The target is a bacterial universal stress protein.

Target sequence: MKILAATSGSMPAKERADYIISLAEKLGAELVVLHVINKQDDYSNGEKALDIFRFKGRGERIKTIFRVGNITDTISNTAESENADLILVGIEGGLDSLNNICRGIARNTSIPIVLVPDI

Starting nanobody, numbered sequentially along the chain: QVQLVESGGGLVQAGGSLRLSCAASGFTDDNYVVAWYRQAPGKEREWVAAIDAYNGNTKYADSVKGRFTISRDNAKNTVYLQMNSLKPEDTAVYYCYVYYNEKYWGQGTQVTVSA

Backbone model:
């Protein structure tokens, strides 16, 4: 089982990283963590967000991917190319942002989407 | 093993242009992003521009948008930073950076823009 977790990089809290890693362990899943930069976000902030997972990773069980591009297209394309069974996305920016992200991903893939607070 | 070799730094008058190069080798796929950073004297290192080797998409810091252009020559595995309309505040050591299983930094190249 492989999980793609898409992180915005806006709130890379230690507790959120621990939760996602623990969930993947409980499911016996490989974890791929993706960050997509598509706005005025600082590239450095994206690297810091992924560094939390790189530091906490257990050898080769956690893979990090950094991309530049459209958020929803990149999430769906990466999930397909990585053969992910599940896509985890964070709830941030309120319900309007969530609706746009979910619609965009679902338009391009049938892989199940799970909403996780503050990732 | 990944190697980053920078070149093209120097002294230039304000309003001038320079092109930095980052020769990047040791990759087994295109799943990486090459970034340029800079560090001015007495300041923290700051991000300048990035190019995604996988899809060719680019991103710029607001301070350089419209003046700097990042590009990649796939045949030569070289990333360029074209710097136009240079200002004294662009004076810094410029670093090429990539994450590819580990973090890799170039040695840095000095850019000095005189008034």

None of these binders has been made or tested, and all structures and binding effects are predictions.

From what the model says, Tyr99Arg in the binder's CDR3 likely enhances binding. The tyrosine lies against target Arg54, whereas the arginine contacts target Glu47 and Phe66 and forms a salt bridge with Asp51. Reaching this acidic stretch of helix probably outweighs the like charge of Arg54 nearby. This candidate becomes the baseline.

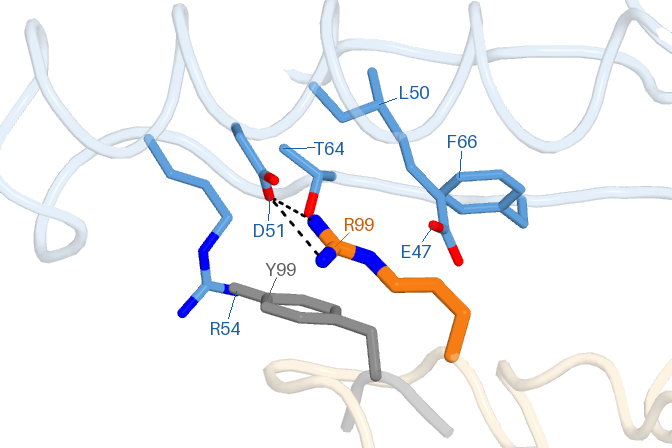
Tyr99Arg near target Glu47, Asp51, Arg54 and Phe66, with the old side chain gray, the new one orange and target residues blue. Throughout, dashed lines are the polar contacts of just the one model drawn; the text counts only contacts that most of the models share.

Against the baseline, the Asn101Ser variant is predicted to bind more weakly. The backbone of this CDR3 asparagine hydrogen-bonds to target Arg54, while serine makes no lasting contact. Since the lost bond involves the backbone, the side chain may matter by shaping the loop. Asn101 stays.

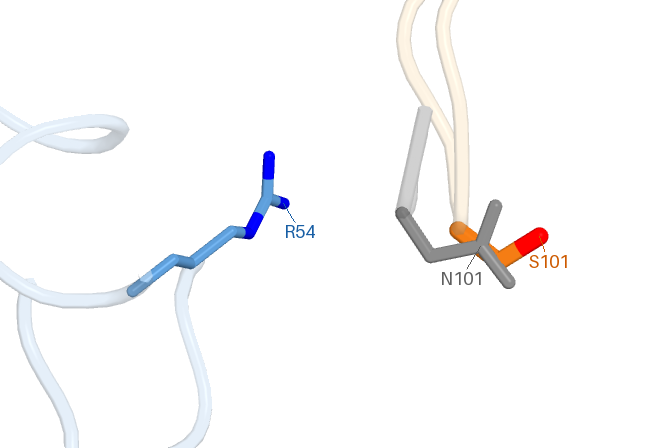
Asn101Ser near target Arg54.

If the binder acquires Tyr97Phe and Asn101Arg together, the complex is expected to be less stable. The model cannot place this candidate reliably. The CDR3 replacements remove the hydroxyl that bonds Tyr97 to target Glu47 and put a positive charge near target Arg54. Either could be responsible, and neither is kept.

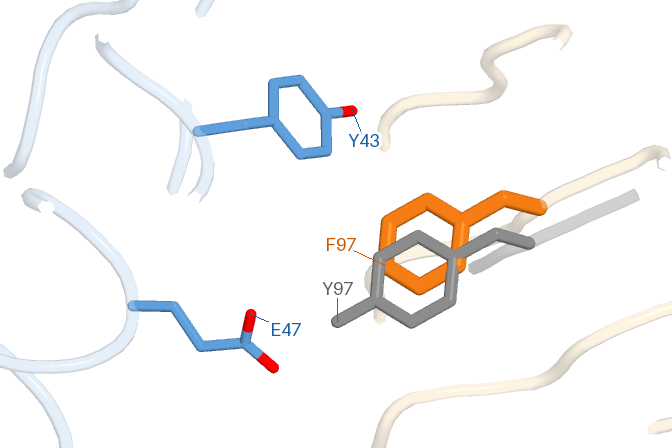
Tyr97Phe near target Tyr43 and Glu47.

The model indicates that Lys59Met in CDR2 likely strengthens binding. Lysine touches target Asn38 and Val68 and hydrogen-bonds to the Asn38 backbone. Methionine gives up that bond but lies along target Ile37, Asn38, Lys39 and Val68. A flexible, uncharged chain plausibly suits this partly hydrophobic patch with its own lysine. Met59 joins the baseline.

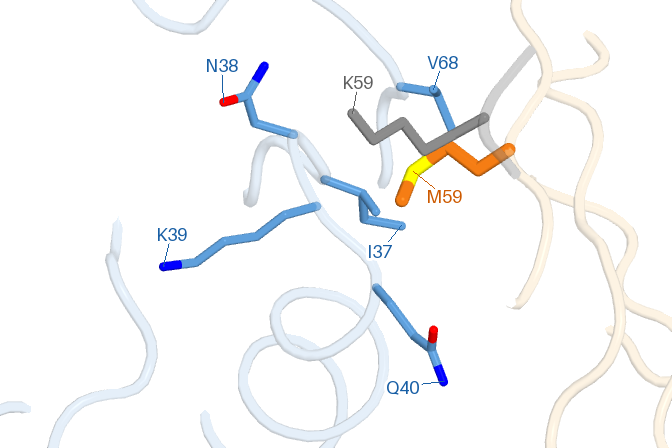
Lys59Met near target Ile37, Asn38, Lys39 and Val68.

Next to the baseline, the Asn57Asp variant is predicted to bind far more weakly. In CDR2, Asn57 rests against target Val68 and hydrogen-bonds to its backbone; with aspartate, no dependable binding mode emerges. Aspartate cannot donate a hydrogen bond as the amide can, which may explain the loss. Asn57 stays.

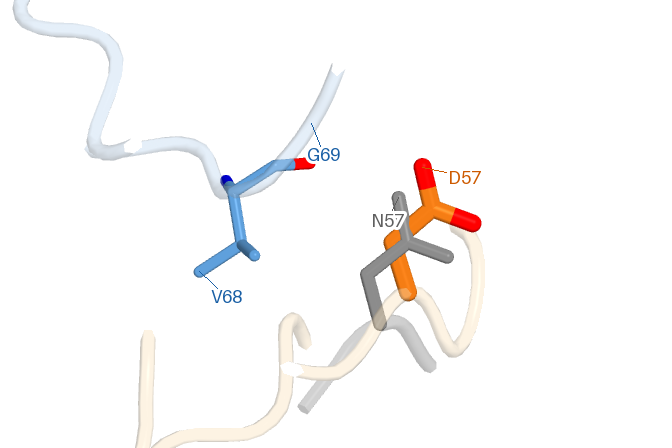
Asn57Asp near target Val68 and Gly69.

Assuming the binder takes on Glu102Gln, the complex should be about as stable as before in the model. Neither side chain holds a consistent target contact from this CDR3 position, so the charge seems to matter little at this stage. The baseline is unchanged.

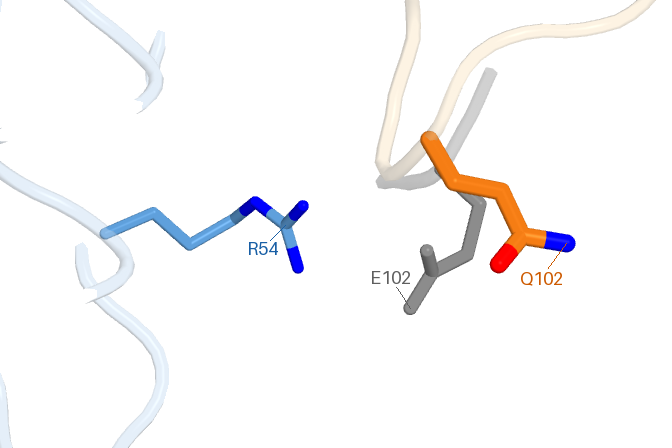
Glu102Gln near target Arg54.

According to the model, Tyr54Phe in CDR2 likely has little effect on binding. Both rings lie against target Arg67, suggesting that the hydroxyl is dispensable. The baseline keeps tyrosine.

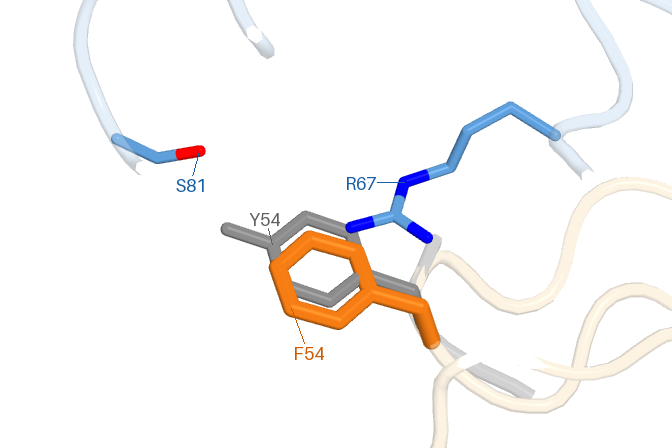
Tyr54Phe near target Arg67 and Ser81.

The Tyr54Val variant and the baseline are predicted to bind about equally. Valine also touches target Arg67, so a ring appears unnecessary. Other contacts shift: binder Trp47 gains target Tyr43 as binder Val33 loses it, and binder Asn31 leaves target Ile65 while CDR3 gains hydrogen bonds. The replacement is not adopted.

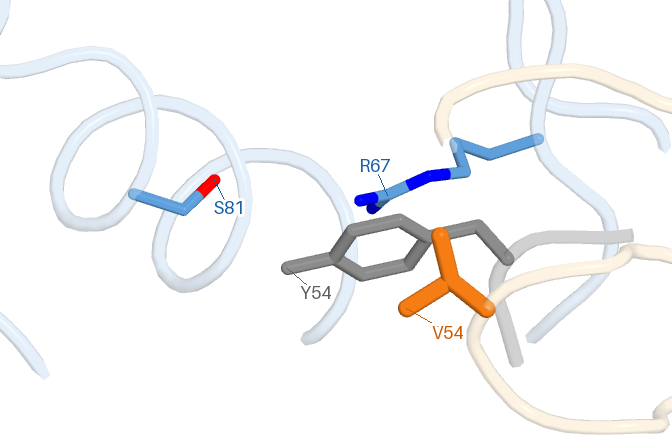
Tyr54Val near target Arg67 and Ser81.

Should the binder acquire Asp52Asn, the complex is expected to be far less stable. In CDR2, Asp52 sits against target Arg67 and Val68 and hydrogen-bonds to the Val68 backbone, but the asparagine candidate cannot be positioned with confidence. The two side chains are similar in shape, which points to the negative charge beside Arg67 as important. Asp52 stays.

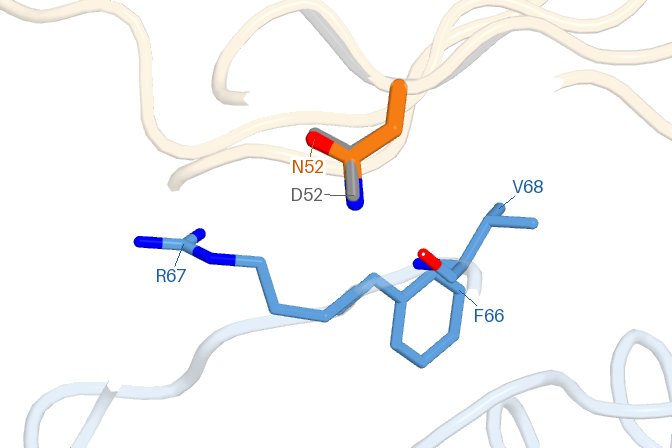
Asp52Asn, laid onto the earlier design's pose, near target Phe66, Arg67 and Val68.

By the model's account, Asp52Leu likely diminishes binding greatly. Again the binder's placement is uncertain. Leucine offers neither a charge for target Arg67 nor a side-chain hydrogen bond for the Val68 backbone, and hydrophobic bulk seems no substitute. It is dropped.

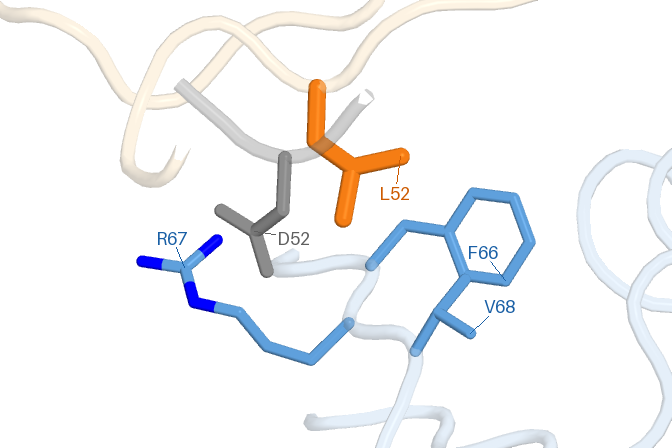
Asp52Leu near target Phe66, Arg67 and Val68.

Compared with the baseline, the Tyr97Ser variant is predicted to bind more tightly. The CDR3 tyrosine touches target Tyr43 and hydrogen-bonds to Glu47, whereas serine has no persistent contact. However, binder Trp47 and Ala50 now meet target Tyr43, and the backbone of binder Asn101 bonds to target Thr64, although binder Lys103 loses its salt bridge with target Asp51. Removing the ring may let the surfaces settle together better. Ser97 is carried forward.

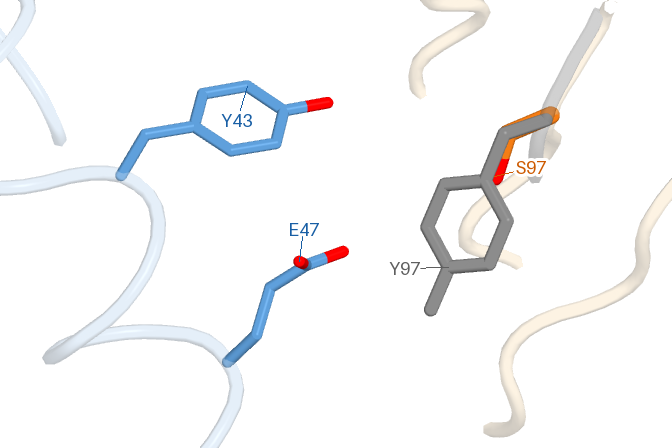
Tyr97Ser near target Tyr43 and Glu47.

Once the binder acquires Ala35Arg in CDR1, the modelled complex is far less stable. Arginine keeps alanine's contact with target Tyr43 and adds a salt bridge to Glu47, but binder Asn101 loses its hydrogen bonds to target Thr64. The long side chain probably crowds the interface enough to displace CDR3. Ala35 stays.

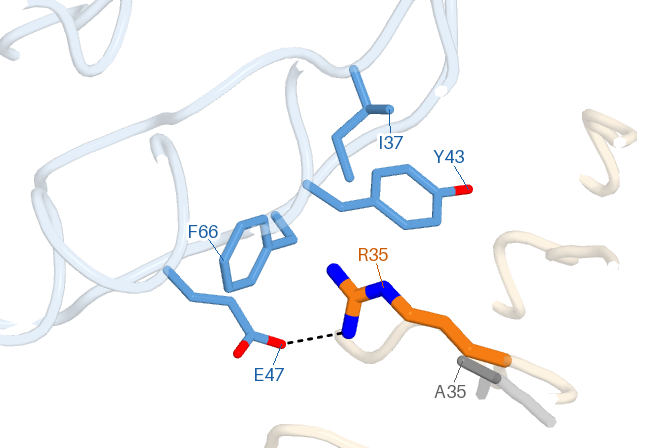
Ala35Arg near target Ile37, Tyr43, Glu47 and Phe66.

From what the model says, Val33Tyr in CDR1 likely weakens binding sharply. Tyrosine preserves valine's contacts with target Tyr43 and Phe66 and adds a hydrogen bond to Glu47. These contacts do not explain the result, though the ring may be too large for the space. Val33 stays.

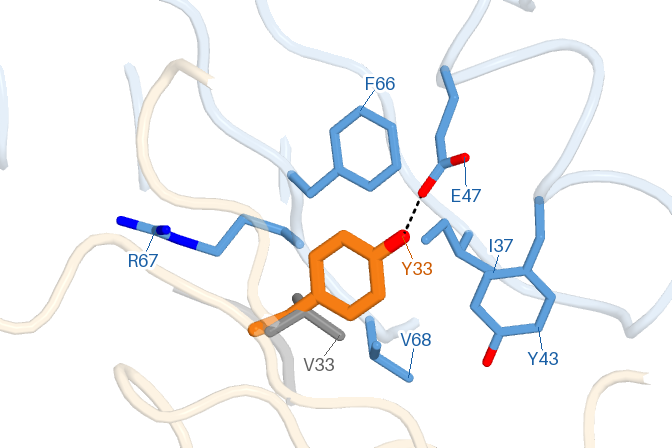
Val33Tyr near target Tyr43, Glu47 and Phe66.

Relative to the baseline, the Asp52Gln variant is predicted to bind far more weakly. Glutamine still touches target Arg67 and bonds to the Val68 backbone, but its packing against Val68 is lost, as are the bonds from binder Asn101 to target Thr64. Like asparagine and leucine, it is neutral, strengthening the case for a negative charge here. Asp52 is retained.

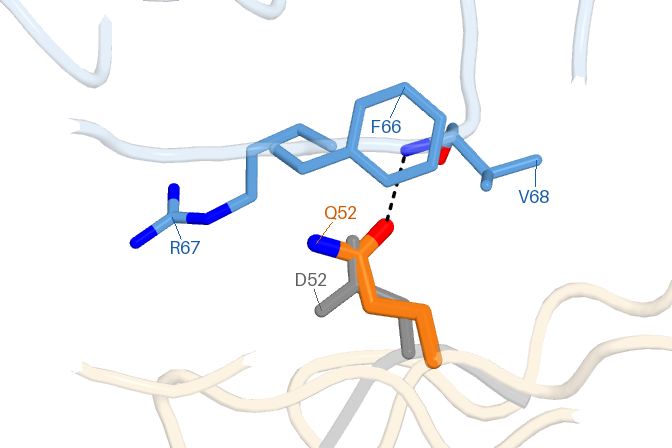
Asp52Gln near target Phe66, Arg67 and Val68.

Assuming the binder acquires Asp29Tyr in CDR1, the complex is expected to be less stable. Aspartate only grazes target Lys63, and tyrosine finds no regular partner. Binder Asn101 also loses its bonds to target Thr64, and binder Glu102 loses a salt bridge it makes with target Arg54 in the current baseline. The acidic residue may help orient the binder. Asp29 stays.

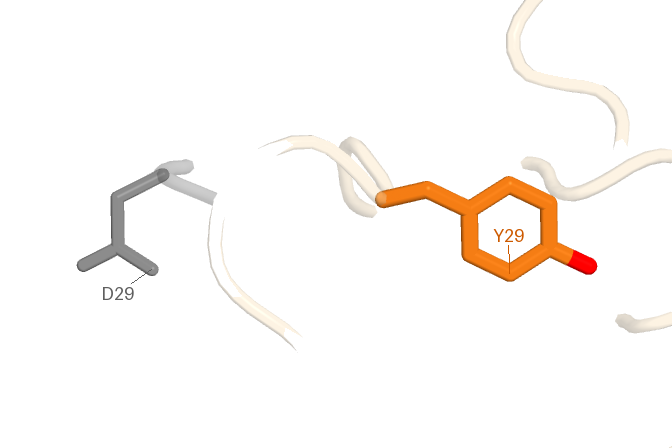
Asp29Tyr, with the old binder laid onto the new pose and no target residue close enough to draw.

The model suggests that Val33Ile with Asp52Asn likely reduces binding greatly. No trustworthy arrangement emerges to compare with the baseline, where Val33 meets target Tyr43 and Phe66 and Asp52 meets target Arg67 and Val68. Asp52Asn was already very damaging alone, so this candidate says little about isoleucine. Neither is kept.

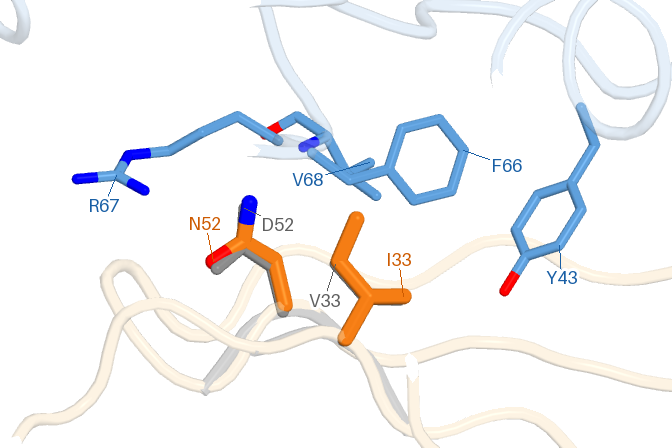
Val33Ile and Asp52Asn, laid onto the earlier design's pose, near target Tyr43, Phe66, Arg67 and Val68.

Against the baseline, the variant with Asn31Leu and Tyr54Phe is predicted to bind more tightly. In CDR1, Leu31 trades asparagine's hydrogen bond to target Arg67 for packing against Ile65, Ser81 and Glu82. Phe54 keeps target Arg67 and adds Asn77, while binder Asp52 gains a salt bridge with that arginine. Tyr54Phe alone changed little on an earlier baseline, which hints at a role for leucine, but Asn31Leu is never tried separately. Both are carried forward.

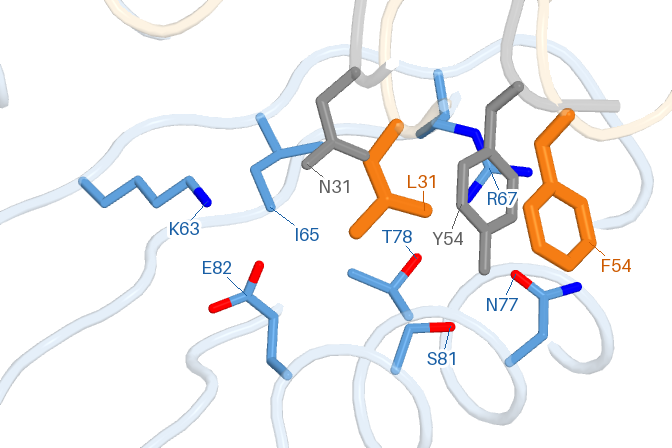
Asn31Leu and Tyr54Phe near target Ile65, Arg67, Asn77, Ser81 and Glu82.

If the binder takes on Met59His in CDR2, the modelled complex becomes far less stable. Methionine spans target Ile37, Asn38, Lys39, Tyr43 and Val68, whereas histidine keeps only Ile37 and Tyr43. Binder Arg99 gains contacts with target Leu50 and Thr64 as binder Asn101 loses a bond to Thr64. A rigid, polar ring probably cannot follow this surface as methionine does. Met59 stays.

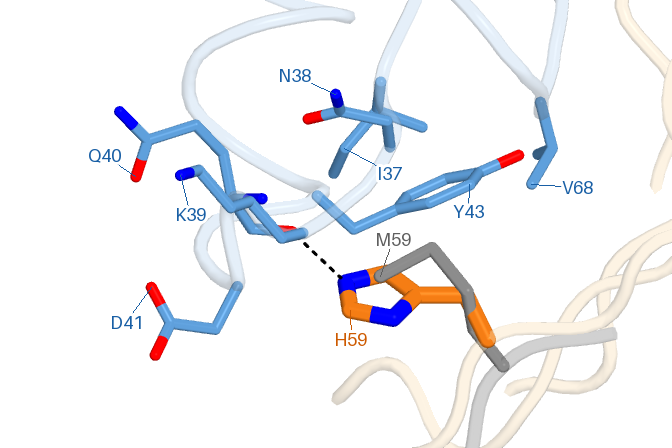
Met59His near target Ile37, Asn38, Lys39, Tyr43 and Val68.

The best design carries Asn31Leu, Tyr54Phe, Lys59Met, Tyr97Ser and Tyr99Arg. It is predicted to bind far better than the starting nanobody, with a confidently modelled interface.

Final sequence: QVQLVESGGGLVQAGGSLRLSCAASGFTDDLYVVAWYRQAPGKEREWVAAIDAFNGNTMYADSVKGRFTISRDNAKNTVYLQMNSLKPEDTAVYYCSVRYNEKYWGQGTQVTVSA

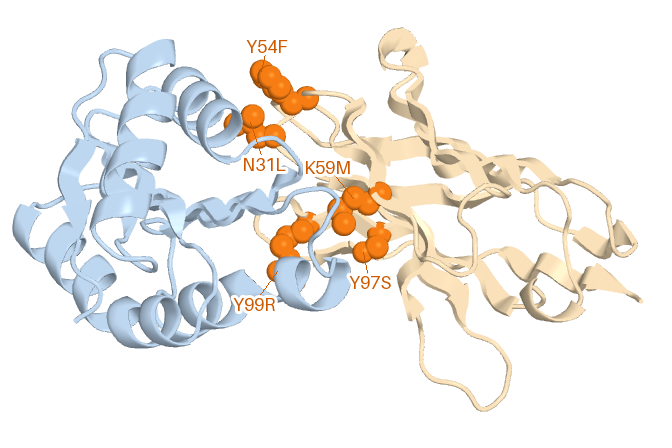
The whole final complex, with the target pale blue, the binder pale orange and side chains that differ from the start as orange spheres.

The predictions favor a binder that grips the target's strand at Arg67 and Val68, with aspartate at binder position 52 and asparagine at 57. Around target Tyr43, they favor compact Val33 and Ala35 beside the binder's Trp47 and Ala50, with a small serine at 97. A flexible, hydrophobic methionine at 59 suits target Ile37 through Lys39, and arginine at 99 complements target Glu47 and Asp51. Binder Asn101, bonded to target Thr64, and Asp29, paired with target Lys63, are worth preserving. Position 54 tolerates aromatic or aliphatic side chains, and leucine at 31, near target Ile65, is favored in combination with Phe54.

The replacements the predictions disfavor most are neutral residues at binder position 52, aspartate at 57, histidine at 59, and bulky side chains at 33 or 35, even when these add a polar bond to target Glu47.